The difficulty with this site is that it offers two kinds of surface at once. One part is greasy and aromatic, which calls for close-fitting nonpolar side chains. Around it lie arginines, a lysine and several aspartates, so a binder's charges can find a partner or face their own kind within a short distance. The target is a bacterial DUF2541 family protein, and the binder is a nanobody.

Every effect on binding described here comes from a structure prediction model; none has been measured in a laboratory.

Target sequence: MRAILAALVLLTLPTADWELLGTRRVSFTLDHDAIIVGAHEGGFTAIKIEVAGGNLEMYNIKVTFGNGQSFSPETRIEFRQGSWSRTIDLPGPVRIVRRVDFWYRSRLRPVRGAATVRLFGRK
Starting nanobody sequence: QVQLVESGGGLVQAGGSLRLSCAASGYTFSIYKVGWFRQAPGKEREGVAAMFSEVNLPLYADSVKGRFTISRDKGKNTVYLQMDSLKPEDTATYYCAASLGKESDRPWDQWGQGTQVTVSS

Structure prediction before any mutation:
Amino acid sequence: MRAILAALVLLTLPTADWELLGTRRVSFTLDHDAIIVGAHEGGFTAIKIEVAGGNLEMYNIKVTFGNGQSFSPETRIEFRQGSWSRTIDLPGPVRIVRRVDFWYRSRLRPVRGAATVRLFGRK
Amino acid sequence: QVQLVESGGGLVQAGGSLRLSCAASGYTFSIYKVGWFRQAPGKEREGVAAMFSEVNLPLYADSVKGRFTISRDKGKNTVYLQMDSLKPEDTATYYCAASLGKESDRPWDQWGQGTQVTVSS
């Protein structure tokens, strides 16, 4: 219990486990968009995606690494408003993430700026 | 610098079928994405179906999945929308749209003038 409390203190802080890598507003009900990742320290072992302001279904996600190789998770991901994807583990060692492309449809009426996609990385 | 021309619209009874065509001419060697949108009176324009150069599978709106099929003729600059099991709710002006260039995040910036589809009950 005491070791759990020490771990809980680490978990209850707003830890830097998840670093915001980029943001993209989506404007069409059926489209492709990308988040280009700016400069940051080190690489990541996982990513996570949050969708706010609308519902999206992502059919395809492609993560492009610093060395030009890419990775696509096998399954589509459905987002309700204000929801997060599952954790998406990246293959291999710690990876520099250069961009994430996603192909999607909105499950709501088309409204300009209706949904915002945010990409997070975990070291 | 690109013209998109739709054809194949018309009046059809519910349960019927239509095939829309979108012919692209002009400077079309680098079409990144192509798709169909529709707009009914009093409603906002919505995406119906799309194909992307980097993805093998087309994407469809939930309302048309299983009934509509987008396809592309290899060797022609023509995109089709096969519409089966049509419903009165499918009545709209249908627009072909595209994005040129190699960048995957370009907006839908090429549009046709539209073709009317009317589905009577």

Residues are numbered sequentially along each chain. In the starting model, binder CDR2 covers the greasy patch: L59 lies against target L30, Y59 and W103, and F52 against D31, H32 and W103. Charge pairs surround it: binder K33 with target D31, E54 with K62, and D105 with R24. In CDR3, W108 rests on target F28 and D31 and hydrogen-bonds to D31 and the backbone of L30.

### Design 1: CDR2 and CDR3

V55->H, L59->M, S104->K and W108->I together are expected to reduce affinity sharply, so the starting nanobody remains the best design so far. V55 sits against target W103, L59 in the greasy patch, and S104 beside H32 with a hydrogen bond to R99. The model finds no reliable placement for the mutant, so its new contacts are unknown. One plausible liability is K104, which brings a positive charge towards R99. The four mutations can't be separated.

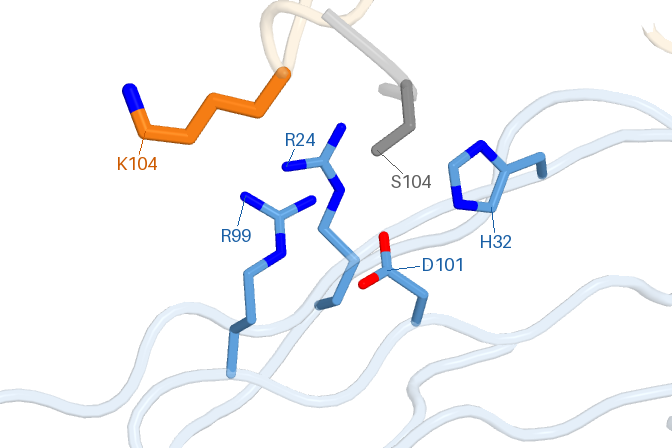
S104->K laid onto the earlier design's pose, with the old side chain in gray, the new one in orange and target residues R24, H32, R99 and D101 in blue. These views use one predicted model apiece and draw its polar contacts as dashes; only those that persist from model to model count as bonds in the text.

### Design 2: Y32 and L59

With Y32->L and L59->E, a large loss of affinity is predicted, and the starting design stays in front. Y32 in CDR1 hydrogen-bonds to target H32 and rests on it; leucine can't make that hydrogen bond through its side chain. L59 touches L30, Y59 and W103, where a glutamate would probably put a charge among nonpolar groups. The pose is again unreliable, and the two effects remain entangled.

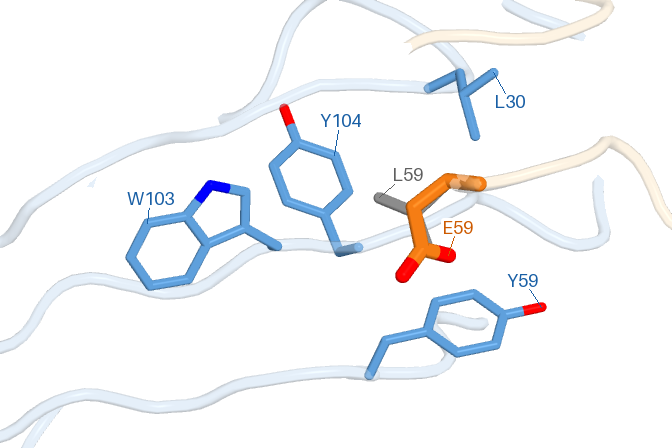
L59->E laid onto the earlier design's pose, with target residues L30, Y59, W103 and Y104.

### Design 3: E54 and L59

E54->L plus L59->F is also modelled as much weaker, so nothing is carried forward. E54 forms a salt bridge with target K62 and lies against W103. Leucine is nonpolar and can't replace that charge pair, which may be part of the problem. F59 is still greasy but bulkier than leucine. Without a dependable pose, the share of each mutation is unclear.

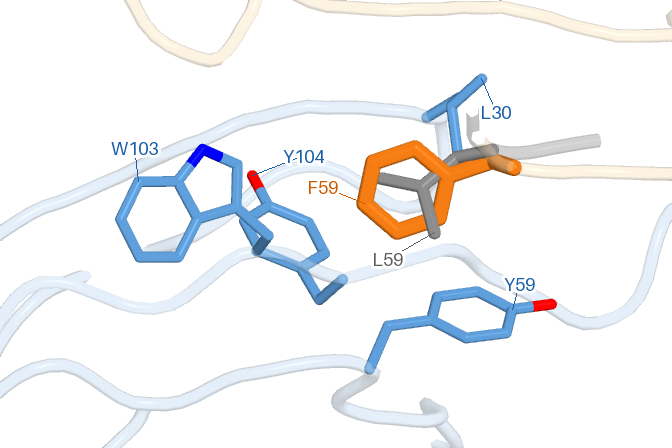
L59->F, with target residues L30, Y59, W103 and Y104.

### Design 4: V55 alone

V55->I on its own is expected to leave affinity about where it was, and the starting design is kept. Valine touches target W103; isoleucine keeps that contact and adds one to N60. The extra carbon probably extends the reach a little, but N60 is polar and may return little for a greasy contact.

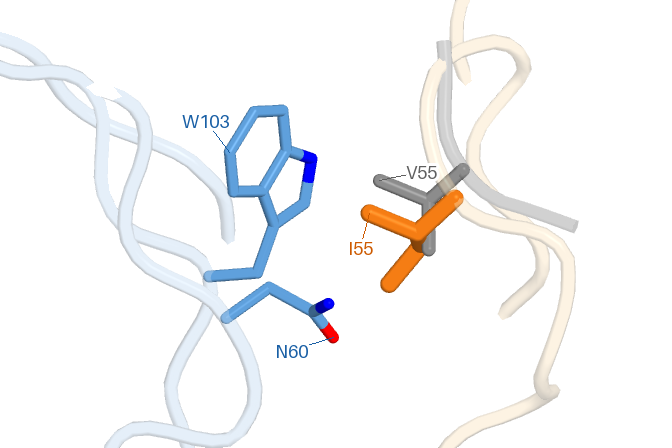
V55->I, with target residues N60 and W103.

### Design 5: four CDR1 and CDR2 positions

Y32->W, F52->L, E54->Y and L59->E are together predicted to cut affinity heavily, and the best design so far is unchanged. The set alters the side chains at H32 (Y32), at D31, H32 and W103 (F52), at K62 (E54) and in the greasy patch (L59). A likely contributor is the charge pattern: the acid facing K62 is gone, while a new one appears among nonpolar neighbours. No trustworthy pose exists to test that idea.

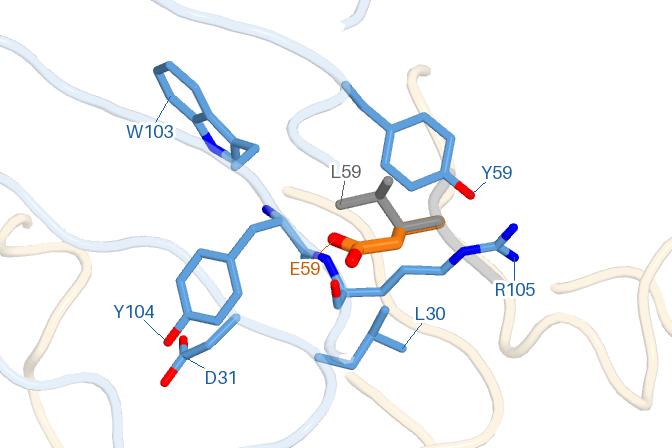
L59->E laid onto the earlier design's pose, with target residues L30, D31, Y59, W103, Y104 and R105.

### Design 6: charges and a tryptophan

K33->Y, V55->L, D105->W and W108->I bring another large predicted drop, so the starting design still leads. K33 and D105 hold salt bridges to target D31 and R24, and both charges disappear here. W108 also gives up a side chain that both stacks and hydrogen-bonds, which isoleucine can't do. Losing this much pairing at once may well explain the result, though the model can't place the mutant and no single mutation can be blamed.

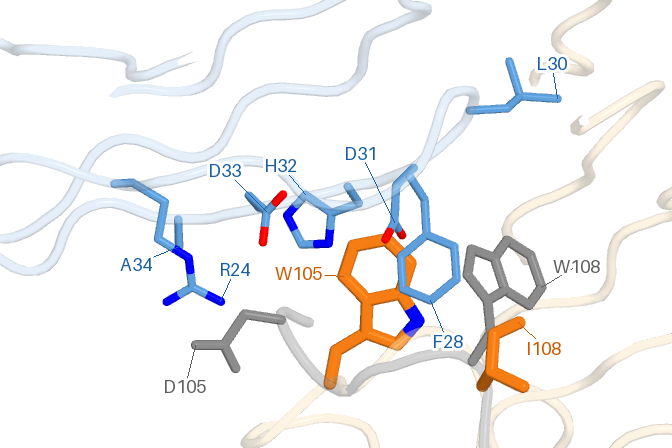
D105->W and W108->I laid onto the earlier design's pose, with target residues R24, F28, L30, D31, H32, D33 and A34.

### Design 7: CDR2 shape, CDR3 charge

V55->I, L59->I, K102->R and P107->R together are expected to enhance affinity, and this becomes the best design so far. I59 keeps leucine's contacts with L30, Y59 and W103, and I55 again touches N60 and W103. R102 gains a salt bridge with target D101, and R107 gains them with D31 and D33, although both arginines also sit near target positive charges. W108 loses its hydrogen bond to D31. The new charge pairs are a reasonable explanation, but the mutations arrive together; only V55->I has been seen alone, with little effect.

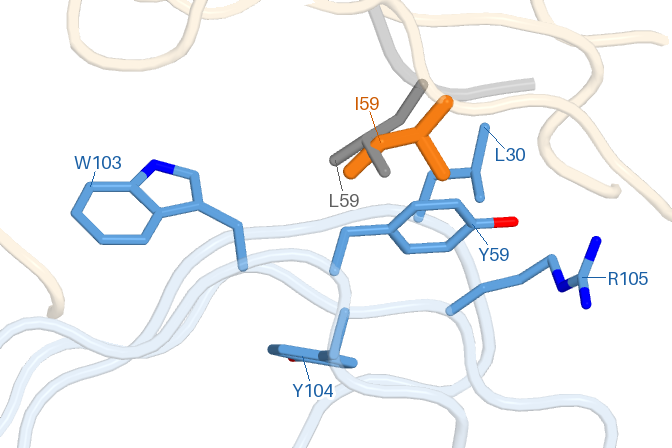
L59->I, with target residues L30, Y59, W103, Y104 and R105.

### Design 8: aromatics and an acid

Y32->F, I55->F, D105->E and R107->Y are predicted to weaken binding greatly, so design 7 remains the reference. F55 actually gains a contact with target Y59, and F32 keeps H32 but loses the hydrogen bond to W103. In CDR3, E105 trades the salt bridge with R24 for one with R99 and sits near D101, while Y107 has no steady partner. R102 also loses its pairing with D101. The disturbed charge network is the likeliest cause, shared among the mutations.

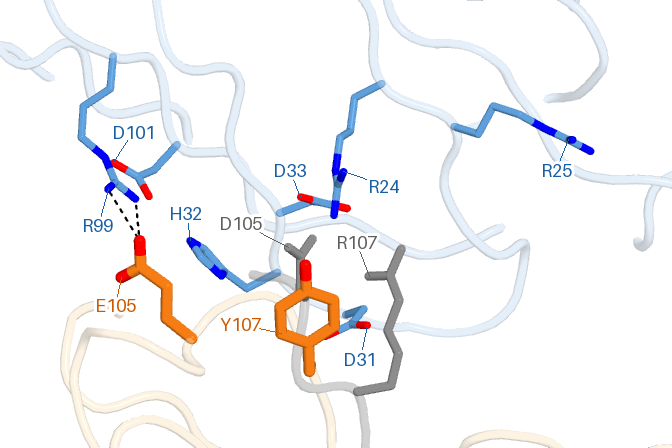
R107->Y and D105->E, with target residues R24, R25, D31, H32, D33, R99 and D101.

### Design 9: CDR2 size and R107

A50->Y, F52->M, E54->D and R107->V give a severe predicted loss, and design 7 is retained. A50 is a small residue against target L30, so a tyrosine there may simply be too large. F52 loses its aromatic ring, E54 is shortened beside W103, and V107 can't form salt bridges with D31 and D33. The pose is unreliable, so these causes can't be ranked.

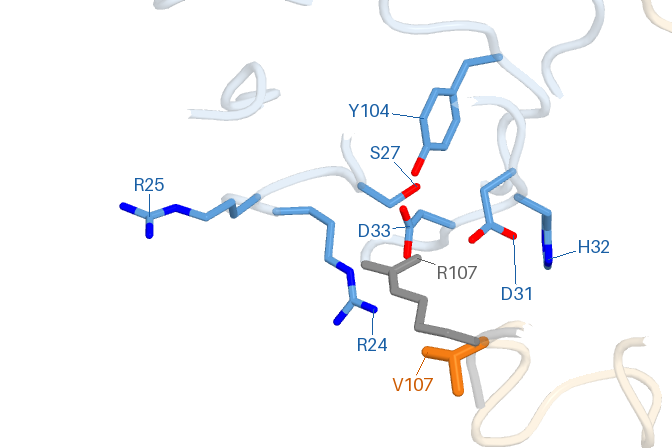
R107->V laid onto the earlier design's pose, with target residues R24, R25, S27, D31, H32, D33 and Y104.

### Design 10: R107 alone

R107->P should make little difference to affinity, according to the model, and design 7 stays. Proline gives up the salt bridges with target D31 and D33, and R102 loses its own with D101. In return, F37 and W108 touch F28, and F52 touches L30. The added nonpolar contact may offset the lost charge pairs, so R107 doesn't look indispensable here.

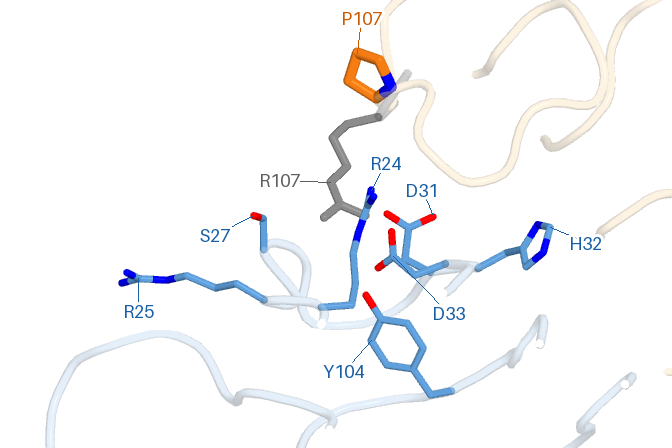
R107->P, with target residues R24, R25, S27, D31, H32, D33 and Y104.

### Design 11: F52 alone

F52->Y, a single added hydroxyl, is expected to reduce affinity drastically; design 7 is still the one to beat. F52 lies against target D31, H32 and W103. Tyrosine keeps the ring, so the extra polar group may be what this close-packed spot won't accept. With no dependable pose, the contacts can't confirm it.

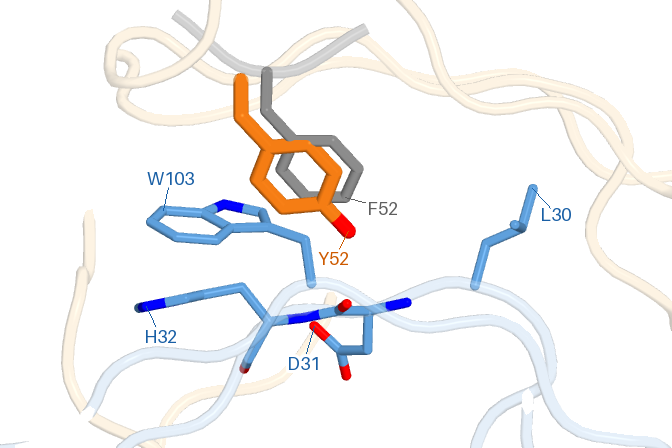
F52->Y, with target residues L30, D31, H32 and W103.

### Design 12: G101 and S104

G101->S with S104->T is predicted to improve affinity, and the pair is carried forward as the best design so far. S104 touches target D33; T104 keeps that, adds H32 and hydrogen-bonds to R24. S101, like G101, has no steady contact with the target. W108 regains its hydrogen bond to D31. Threonine's extra methyl with a retained hydroxyl suits this mixed spot, a likely but unisolated reason.

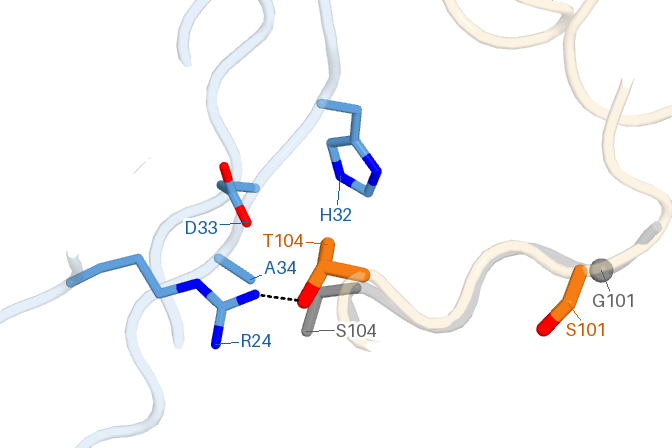
S104->T and G101->S, with target residues R24, H32, D33 and A34.

### Design 13: N56 alone

N56->G comes out roughly level in predicted affinity, so design 12 is kept. Neither residue has a steady target contact. Elsewhere, R107 loses its salt bridge with D31 and touches F28 instead. A position facing no partner probably has little to lose directly.

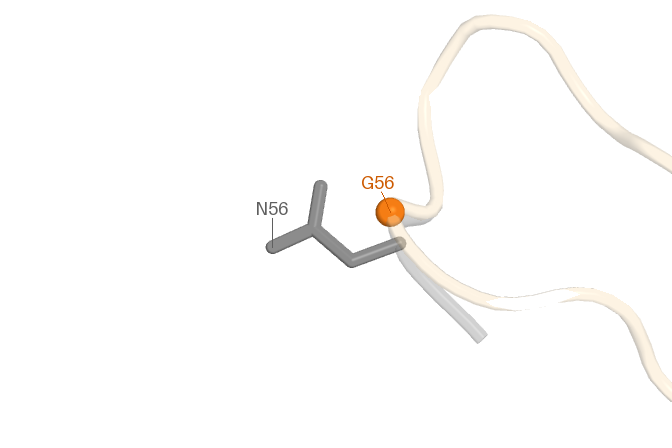
N56->G, with no target residue close enough to be drawn.

### Design 14: F29 and R102

F29->S and R102->K together leave modelled affinity much the same, and design 12 holds its place. Residue 29 has no steady target contact either way. K102 stays near target K62 and R99 and gains contact with H32, but loses the salt bridge with D101; Y32 also loses its hydrogen bond to H32. Keeping a positive charge at 102 may be enough to limit the damage.

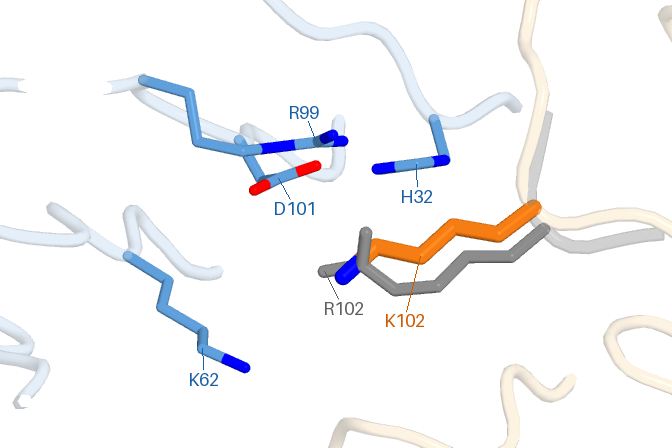
R102->K, with target residues H32, K62, R99 and D101.

### Design 15: R107 and isoleucine

R107->I alone is expected to reduce affinity by a wide margin, leaving design 12 ahead. R107 pairs with target D31 and D33 and hydrogen-bonds to the backbone of R25, whereas I107 makes only marginal contact with D31. Proline lacks those charge pairs too, yet was tolerated in design 10, so their loss isn't a full explanation. Here D105 also loses its salt bridge with R24, T104 its contact with H32, and Y32 its hydrogen bond to W103. This wider disruption may matter more.

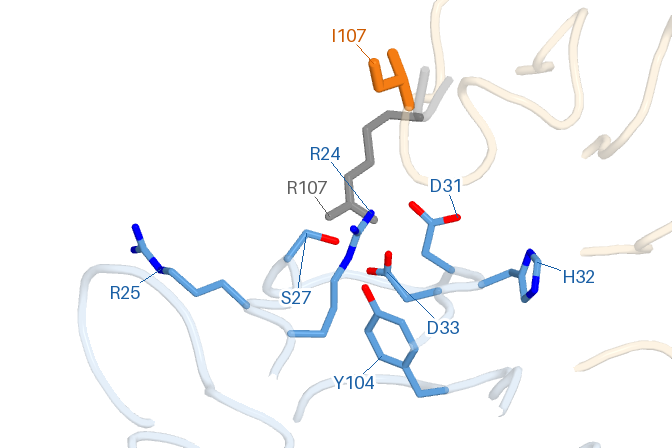
R107->I, with target residues R24, R25, S27, D31, H32, D33 and Y104.

### Design 16: four scattered positions

I55->M, P58->W, R102->H and W108->V are modelled as far weaker, so design 12 continues as the reference. I55 touches N60 and W103, R102 pairs with D101, and W108 hydrogen-bonds to D31 and rests on it. Valine can't make that side-chain hydrogen bond, a plausible contributor. P58 has no steady contact to lose. The mutant has no reliable pose, so the blame stays shared.

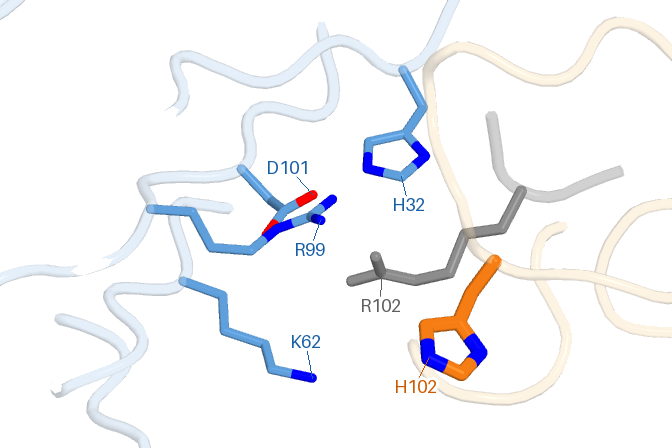
R102->H, with target residues H32, K62, R99 and D101.

### Design 17: P58 alone

P58->T is predicted to enhance affinity, and it replaces design 12 as the best design so far. Neither proline nor threonine touches the target steadily. Its neighbour L57 gains contact with W103, while Y32 loses its hydrogen bond to W103. Removing proline's rigidity may let L57 settle better, but the contacts only partly explain the gain.

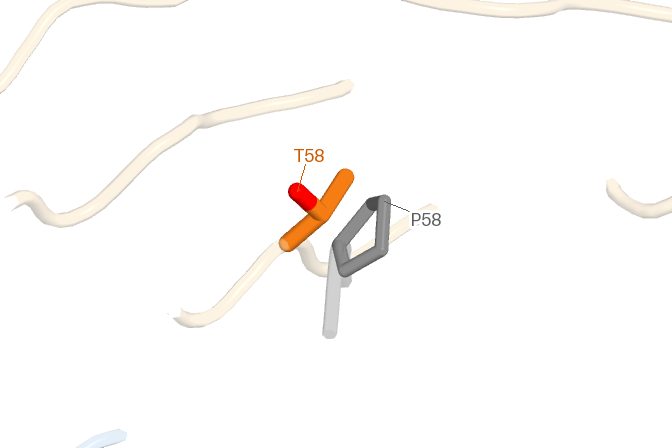
P58->T, with no target residue close enough to be drawn.

### Where it ends up

Design 17 is the overall best, with a large predicted improvement over the start and a moderately confident interface. It carries V55->I, P58->T, L59->I, G101->S, K102->R, S104->T and P107->R.

Final nanobody sequence: QVQLVESGGGLVQAGGSLRLSCAASGYTFSIYKVGWFRQAPGKEREGVAAMFSEINLTIYADSVKGRFTISRDKGKNTVYLQMDSLKPEDTATYYCAASLSRETDRRWDQWGQGTQVTVSS

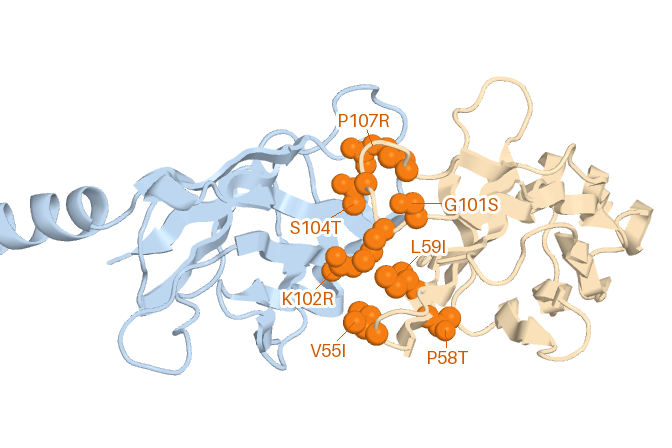
The whole final complex, with the target in pale blue, the binder in pale orange and side chains that differ from the start as orange spheres.

### What this target wants from a binder

The predictions favor a nonpolar CDR2 centre. Position 52 has the clearest lesson: keep phenylalanine, since even tyrosine alone is costly. At 59, isoleucine and leucine fit the patch around L30, Y59 and W103; glutamate, phenylalanine and methionine appear only in losing combinations. At 55, valine and isoleucine are nearly interchangeable. Small A50 is worth keeping, though its one replacement was tested in company.

Around that centre, match charges. The best model pairs K33 with D31, E54 with K62, D105 with R24 and R102 with D101. Replacements at 33, 54 and 105 occur only in losing groups, so their separate costs are unknown; at 102, lysine seems tolerable. Position 107 is subtler: arginine finds D31 and D33, proline is acceptable in one background, and isoleucine is poor in another.

Keep W108 for its contact and hydrogen bonds, and Y32 beside H32, with the caution that neither was tested alone. Position 104 appears to suit a small side chain with a hydroxyl, such as threonine. Position 58 shows that a residue without target contact can still matter.

Above all, avoid acids in the greasy patch, unpaired positive charges near the arginines, and changing several anchors at once.